# Reading the interface between a nanobody and sigma-70 region 4

The target is region 4 of sigma-70: MTIDETRTFLKSYKSMANRVEYINNKMINVKSIRYDDAQRCSYGEPKTQNDYIIMKDEYLSQMQEIKDSIERLSSMTYRNILFYRYIECLSVYDIAEIMDYSPATVRTYILDAVKELSVIM

The starting binder is a 126-residue nanobody: EVQLVESGGGLVQPGGSLRLSCAASGFTLSGKYRIHWVRRAPGKGEELVARISLFTGYTYYADSVKGRFTISADISKNTAYLQMNSLRVEDTAVYYCARSKLYVIIYGYVGGLEHWGQGTLVTVSS

Co-folded model of the target and the binder:
């Protein structure tokens, strides 16, 4: 894959994690709604519990695939830095503090890790 | 031209088995793609049946087919497969294969799937 395609792949983890959190909230609300209360949910046409389970399973599978792709990197530093950046969604400054690097070094290592991942994919 | 061509459909009795093939042409099955099997029963919308990531070998199955269907790929033959066991009348549908790029998010209501084949009919009846 290209470097840009690889970044898009990694960034999609957060998008799907947000979707899973939304689905979890909808499933909790659906479970607590009695028949007479269903009309008070004004989020448009409601989906069934099975629809939410299928959507969640699809996202969780794709999220795990992203994590496992990062684990294919041979460098522990590159695996850790991509986990902090794309799975934990930490800022470059937070990563720099955790890993005892400068922000410039963190940016360089992120780029190098993404490049290595793009080659093996 | 990128194409996916399904084959292996037919008439089978309940409890029987079929193996569907999805032959790729115009591209090489590689780690940047997923292959999907989707089915459409008469008068119904599309249902994602199974998917495989060619990079990791990760598989997803709809709950309705788990334990009965197995998706696989043979990169040397540029072909993906759907092994369907313990077939039921409700498995009657046209089965399509499609691909997606690994960096495109997939969900059952909206596309991310591309280059759909023409479909192969599976009829399960006694």
């Amino acid at each position: 894959m290209t470097i840009d395609e690889t970044r898009t792949f990694l960034k999609s983890y957060k998008s799907m994690a947000n979707r899973v959190e939304y689905i979890n909230n909808k499933m909790i609300n659906v479970k607590s709604i009695r028949y007479d209360d269903a009309q008070r949910c004004s989020y448009g046409e409601p989906k069934t519990q099975n629809d939410y389970i299928i959507m969640k399973d699809e996202y969780l599978s794709q999220m795990q695939e992203i994590k496992d792709s990062i684990e294919r990197l041979s460098s522990m530093t590159y695996r850790n830095i991509l986990f902090y950046r794309y799975i934990e969604c930490l800022s470059v400054y937070d990563i720099a503090e955790i890993m005892d690097y400068s922000p410039a070094t963190v940016r360089t290592y992120i780029l190098d890790a993404v490049k290595e991942l793009s080659v093996i994919m | 031209e990128v194409q996916l061509v399904e084959s292996g459909g037919g008439l089978v009795q309940p409890g029987g088995s079929l193996r569907l093939s999805c032959a790729a042409s115009g591209f090489t099955l590689s780690g940047k793609y997923r292959i999907h099997w989707v089915r459409r029963a008469p008068g119904k919308g599309e249902e994602l049946v199974a998917r495989i990531s060619l990079f990791t070998g990760y598989t997803y199955y709809a709950d309705s087919v788990k334990g009965r269907f197995t998706i696989s790929a043979d990169i040397s033959k540029n072909t993906a497969y759907l092994q369907m066991n313990s077939l039921r009348v409700e498995d009657t549908a046209v089965y399509y294969c499609a691909r997606s790029k690994l960096y495109v998010i997939i969900y059952g209501y909206v596309g991310g799937l591309e280059h759909w084949g023409q479909g192969t009919l599976v009829t399960v009846s006694s």

The site is mostly helical. On the target, it combines nonpolar side chains, including Phe9, Met16, Ile120 and Met121, with a polar stretch containing Glu58, Ser61, Gln62 and Glu65. The nanobody meets it mainly through its CDR2 and CDR3 loops. Residues are numbered sequentially along each chain, not by an antibody scheme.

All structures and effects on binding described here come from computational prediction, not from experiments. Each mutant is compared with the baseline, the best design so far, and its substitutions carry forward only if it becomes the new baseline.

## S53D

Ser53 in the binder's CDR2 hydrogen-bonds to target Glu65. With aspartate here, the mutant scores below the baseline, and the model cannot place it confidently. A likely cause is repulsion between the new carboxylate and the glutamate.

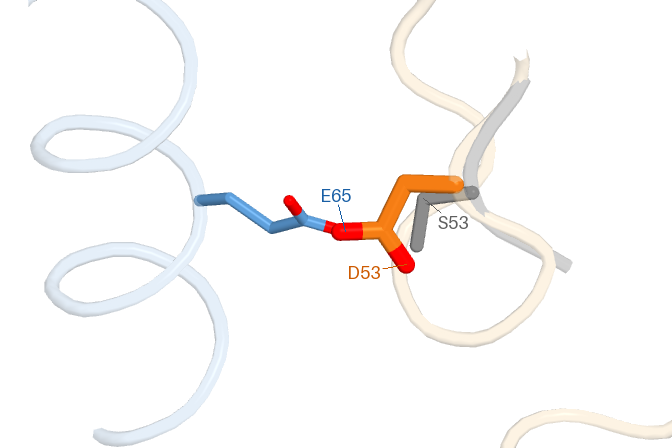
S53D laid onto the earlier pose near target Glu65, with the old side chain gray, the new one orange and target residues blue. Only one of the repeated predictions is pictured each time, with dashes for its possible hydrogen bonds; the text goes by what most predictions agree on, which may be fewer bonds.

## R51N

Arg51 in CDR2 grazes target Glu58, Ser61 and Gln62. The asparagine mutant ranks lower and has no reliable pose. Arginine's long, positive side chain may complement this acidic surface even without close contact.

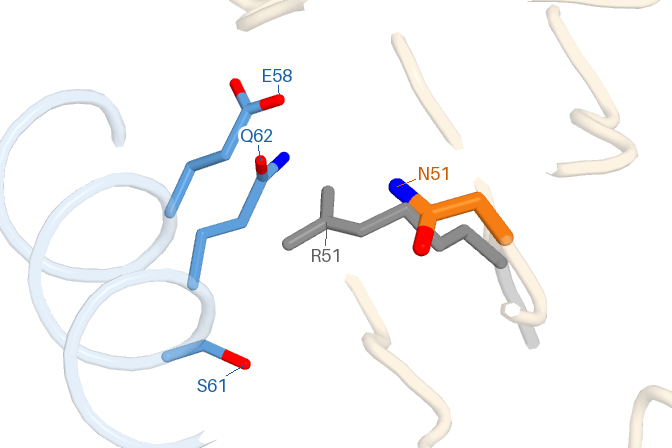
R51N with target Glu58, Ser61 and Gln62.

## F55T/L102D

Binder Phe55 rests against target Ser69, Arg72, Ile120 and Met121, while binder Leu102 meets Met1, Phe9 and Met121. The pair of substitutions is predicted to destabilize the complex, leaving its geometry uncertain. Both put polar groups against a largely nonpolar patch, a plausible cost that cannot be divided between them.

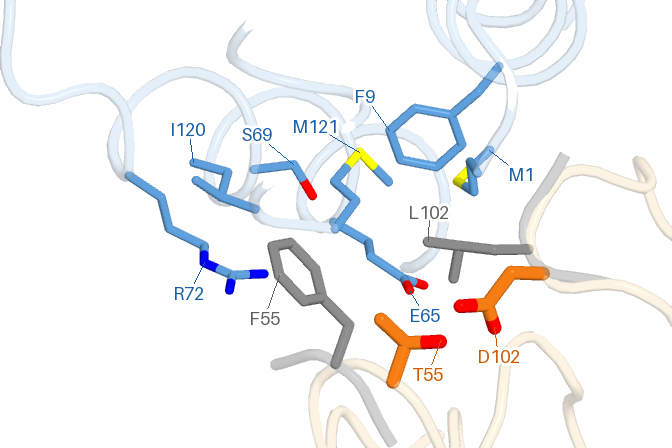
F55T/L102D with target Met1, Phe9, Ser69, Arg72, Ile120 and Met121.

## G108H

Gly108 in CDR3 has no consistent target contact. Histidine scores about level with the baseline, so glycine stays. The ring only brushes target Glu58, suggesting that it finds room but little to hold.

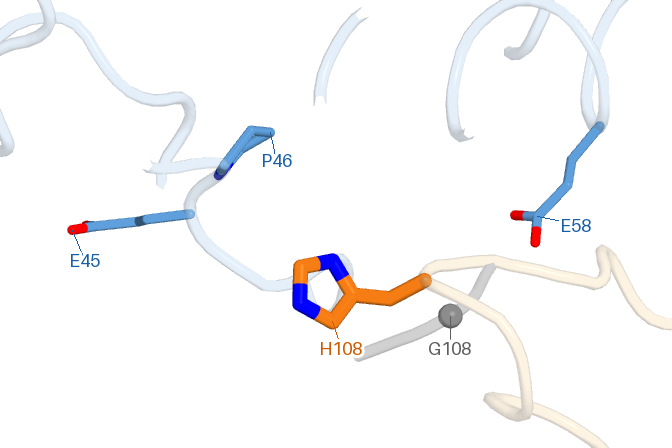
G108H with target Glu45, Pro46 and Glu58.

## Y58H/I105N

Binder Tyr58 skims target Ser61, Gln64, Glu65 and Asp68, and binder Ile105 nestles against Ser12, Met16 and Tyr59. By the model, this mutant is less likely to bind, and no clear pose emerges. Losing isoleucine's nonpolar packing is a reasonable explanation, although the histidine may also contribute.

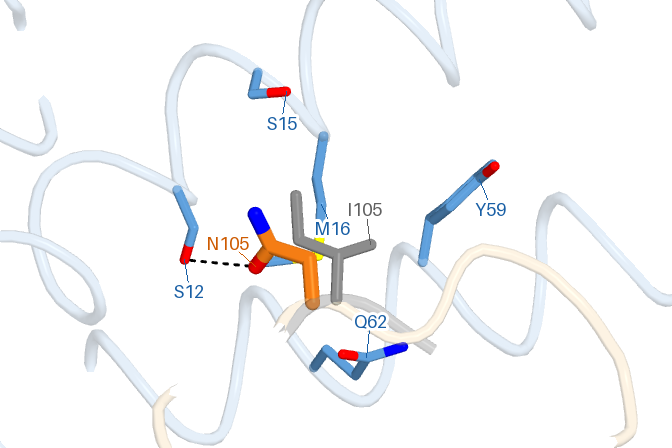
I105N with target Ser12, Ser15, Met16, Tyr59 and Gln62.

## K32M/I106N

Lys32 in CDR1 touches target Met1. Ile106 in CDR3 lies against target Gln62 and forms a backbone hydrogen bond with it. The double mutant ranks lower, without a dependable pose. Isoleucine may help position that backbone, but neither substitution is tested alone.

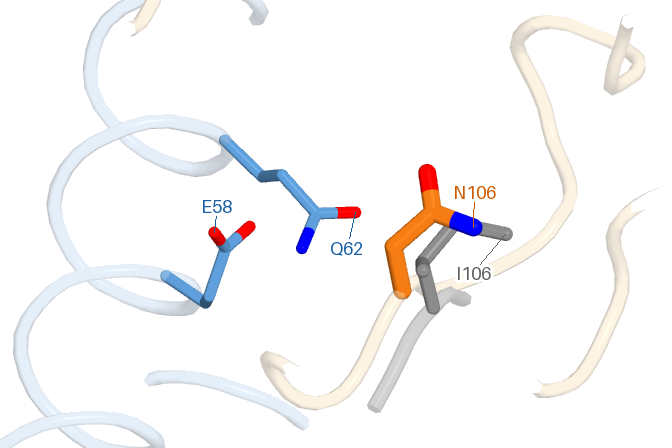
I106N with target Glu58 and Gln62.

## Y109G

Tyr109 in CDR3 makes only glancing contact with target Met55. The glycine mutant scores above the baseline and replaces it.

Gly109 forms a backbone hydrogen bond to target Glu58. Elsewhere, binder Thr56, Tyr58 and Tyr103 gain packing against target Asp68, Ser61 and Met1, respectively. Trading a bulky, little-used ring for a flexible residue may let the loop settle against the helix.

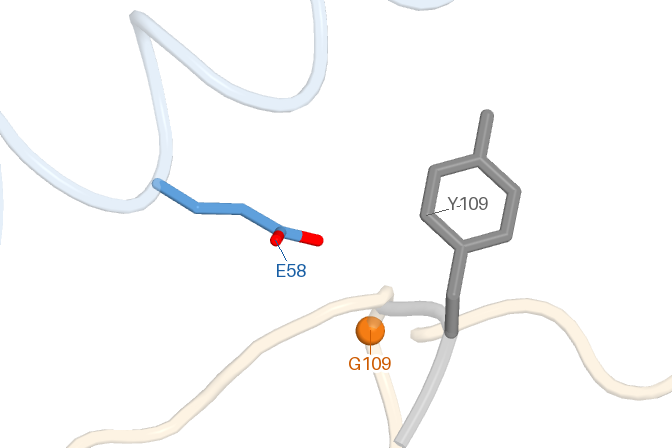
Y109G near target Glu58, with the old binder laid onto the new pose.

## I105L

Binder Ile105 sits against target Ser12, Met16 and Tyr59. The leucine mutant is expected to be a weaker binder, and its placement is unresolved. Because the two side chains are nonpolar isomers, the position of the branch probably matters here.

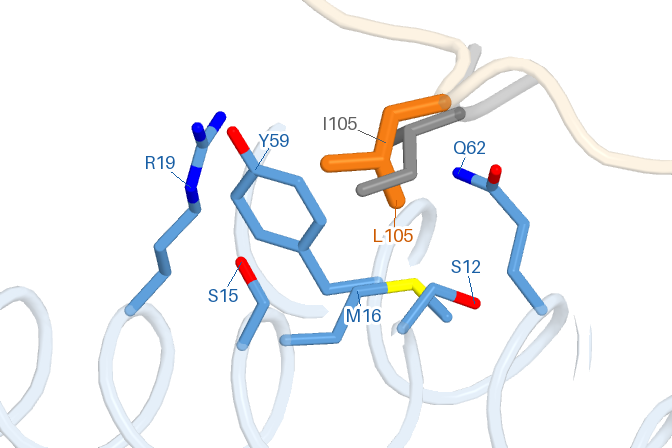
I105L with target Ser12, Ser15, Met16, Arg19, Tyr59 and Gln62.

## L102F

Leu102 in CDR3 contacts target Met1, Phe9 and Met121. Phenylalanine scores far below the baseline and yields no trustworthy pose. The patch is nonpolar, but it may lack room for a rigid aromatic ring.

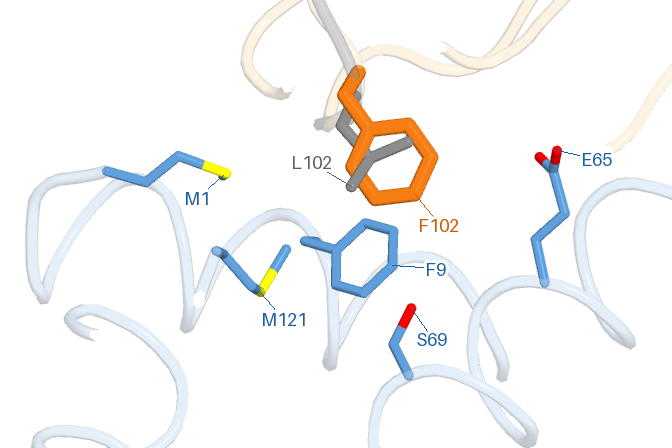
L102F with target Met1, Phe9, Glu65, Ser69 and Met121.

## G108N

In the current baseline, binder Gly108 makes a backbone hydrogen bond to target Glu58. Asparagine is predicted to stabilize the complex and is carried forward.

The backbone bond persists, and binder Ile105 gains packing against target Arg19. With no new contact at position 108 itself, the benefit may come from the loop shape that asparagine favors.

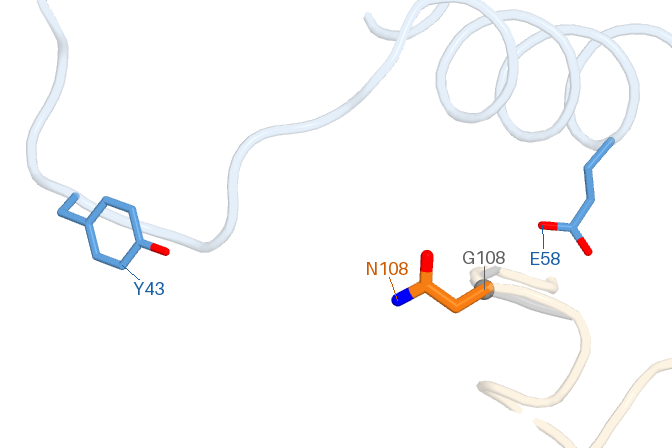
G108N with target Tyr43 and Glu58.

## G31L

Gly31 in CDR1 has no regular partner on the target. With leucine in its place, the design ranks lower.

Leu31 reaches target Met121, and binder Ser53 gains a hydrogen bond to target Glu65. However, the binder loses Arg34's packing and Arg51's salt bridge with Glu65, along with Thr56's contact with target Asp68. The added bulk may shift the binder at a cost greater than the local gain.

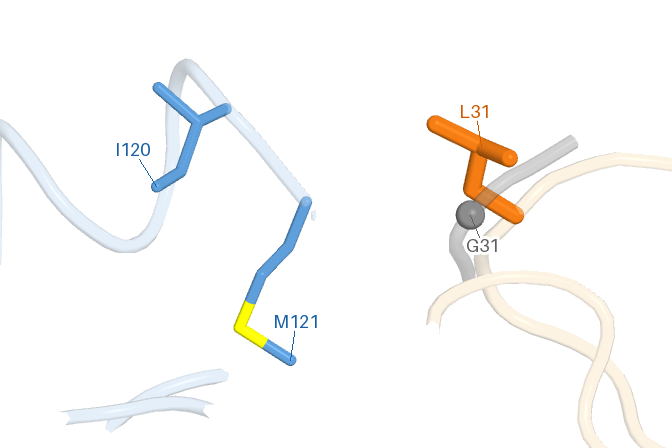
G31L with target Ile120 and Met121.

## Y107L

Tyr107 in CDR3 lightly contacts target Glu58 and Tyr59. The model finds the leucine mutant far less likely to bind and settles on no convincing pose. Such light contacts do not explain so large a drop; the tyrosine may support the loop's own structure.

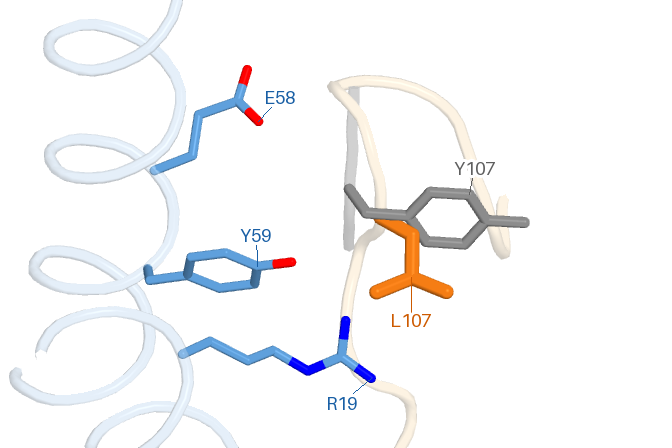
Y107L with target Arg19, Glu58 and Tyr59.

## N108S

Binder Asn108 engages target Glu58 through a backbone hydrogen bond. Serine ranks far lower.

Ser108 keeps no stable target contact. Binder Tyr60 gains packing against Glu58, but binder Phe55 and Thr56 lose contact with target Leu117 and Ser69, respectively. Glycine also makes the backbone bond, so a shift in loop conformation seems a better explanation than a shorter side chain.

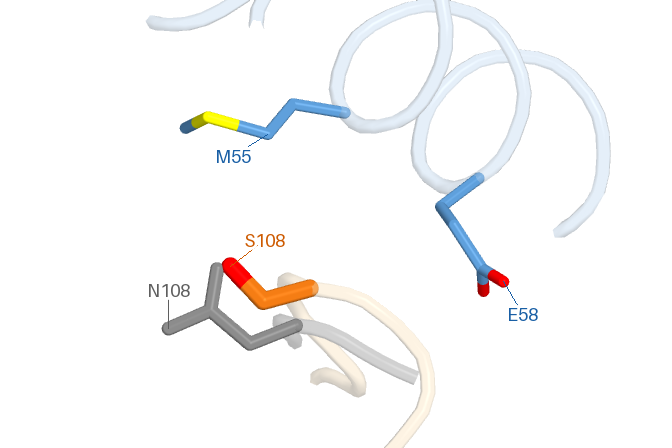
N108S with target Met55 and Glu58.

## T56L

Thr56 in CDR2 lies against target Asp68 and Ser69. The leucine mutant is expected to be a stronger binder and becomes the baseline.

Leu56 contacts target Asp68 and Arg72, and binder Ser53 gains a hydrogen bond to target Glu65. Meanwhile, binder Arg34 loses its packing against Glu65, and binder Arg51 loses both its salt bridge there and its hydrogen bond to target Ser61. Leucine may compensate by covering the carbon-rich stems of the charged side chains it meets.

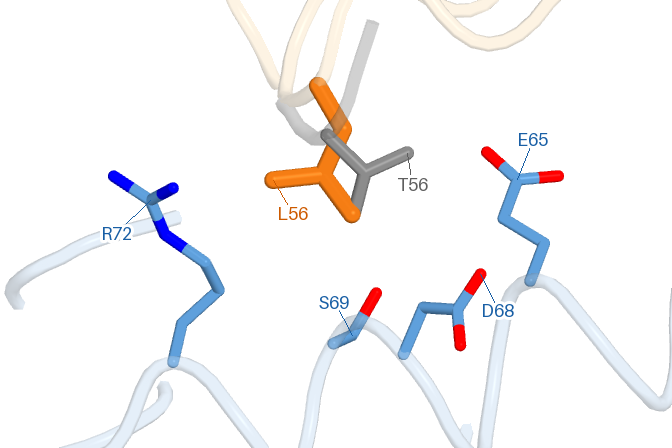
T56L with target Glu65, Asp68, Ser69 and Arg72.

## Y58T/E114D

Binder Tyr58 now leans on target Glu65, while Glu114 in CDR3 has no lasting target contact. The double mutant ranks higher, and both substitutions are kept.

Thr58 only grazes Glu65, and Asp114 remains without a steady partner. Binder Arg51 regains its hydrogen bond to target Ser61, and binder Leu56 adds packing against Glu65 and a backbone hydrogen bond to target Arg72. Binder Ser53 loses its bond to Glu65, and binder Leu102 parts from target Met1. A smaller residue at position 58 may let CDR2 sit closer, but the gain cannot be assigned to either substitution.

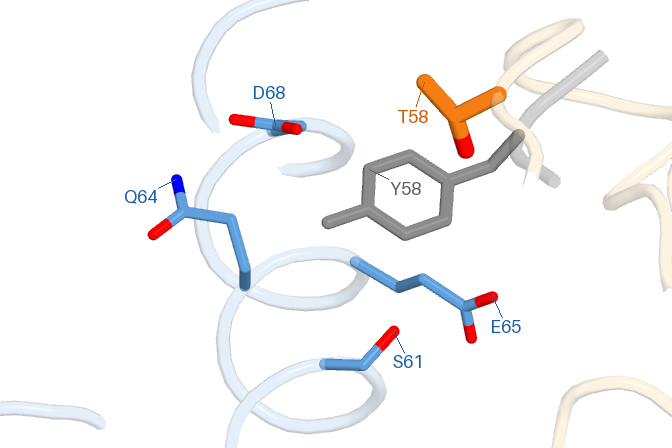
Y58T with target Ser61, Gln64, Glu65 and Asp68.

## The resulting design

The best design carries T56L/Y58T/G108N/Y109G/E114D. It ranks far higher than the start, and its interface is predicted with confidence.

Its sequence is: EVQLVESGGGLVQPGGSLRLSCAASGFTLSGKYRIHWVRRAPGKGEELVARISLFLGTTYYADSVKGRFTISADISKNTAYLQMNSLRVEDTAVYYCARSKLYVIIYNGVGGLDHWGQGTLVTVSS

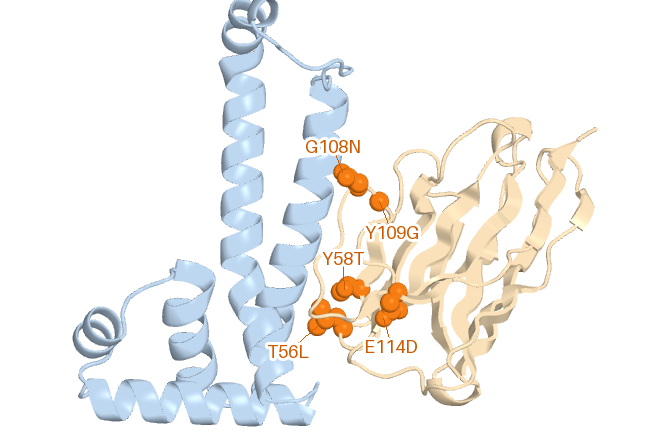
The final complex, with the target pale blue, the binder pale orange and side chains that differ from the start as orange spheres.

## What this target wants from a binder

The predictions favor closely fitted nonpolar side chains. Binder Phe55 covers target Ile120 and Met121, Leu102 meets target Phe9 and Met121, and Ile105 lies against target Met16 and Tyr59. At binder position 56, leucine is preferred to threonine beside target Asp68 and Arg72.

Along the polar stretch, the modelled CDR3 makes backbone hydrogen bonds from Ile106 to target Gln62 and from Asn108 and Gly109 to target Glu58. Asparagine and glycine are the favored residues at 108 and 109, with tyrosine kept at 107. Binder Arg51 bonds to target Ser61 and is preferred to asparagine. Binder Arg34, Tyr60 and Tyr103 make polar contacts with target Glu65, Asp57 and Glu5, respectively, although no mutant tests them.

In the binder, the predictions argue against aspartate at 53, leucine at 31, 105 or 107, phenylalanine at 102 and serine at 108. Polar replacements at 55, 102, 105 and 106 also look unfavorable, though that evidence comes only from paired substitutions.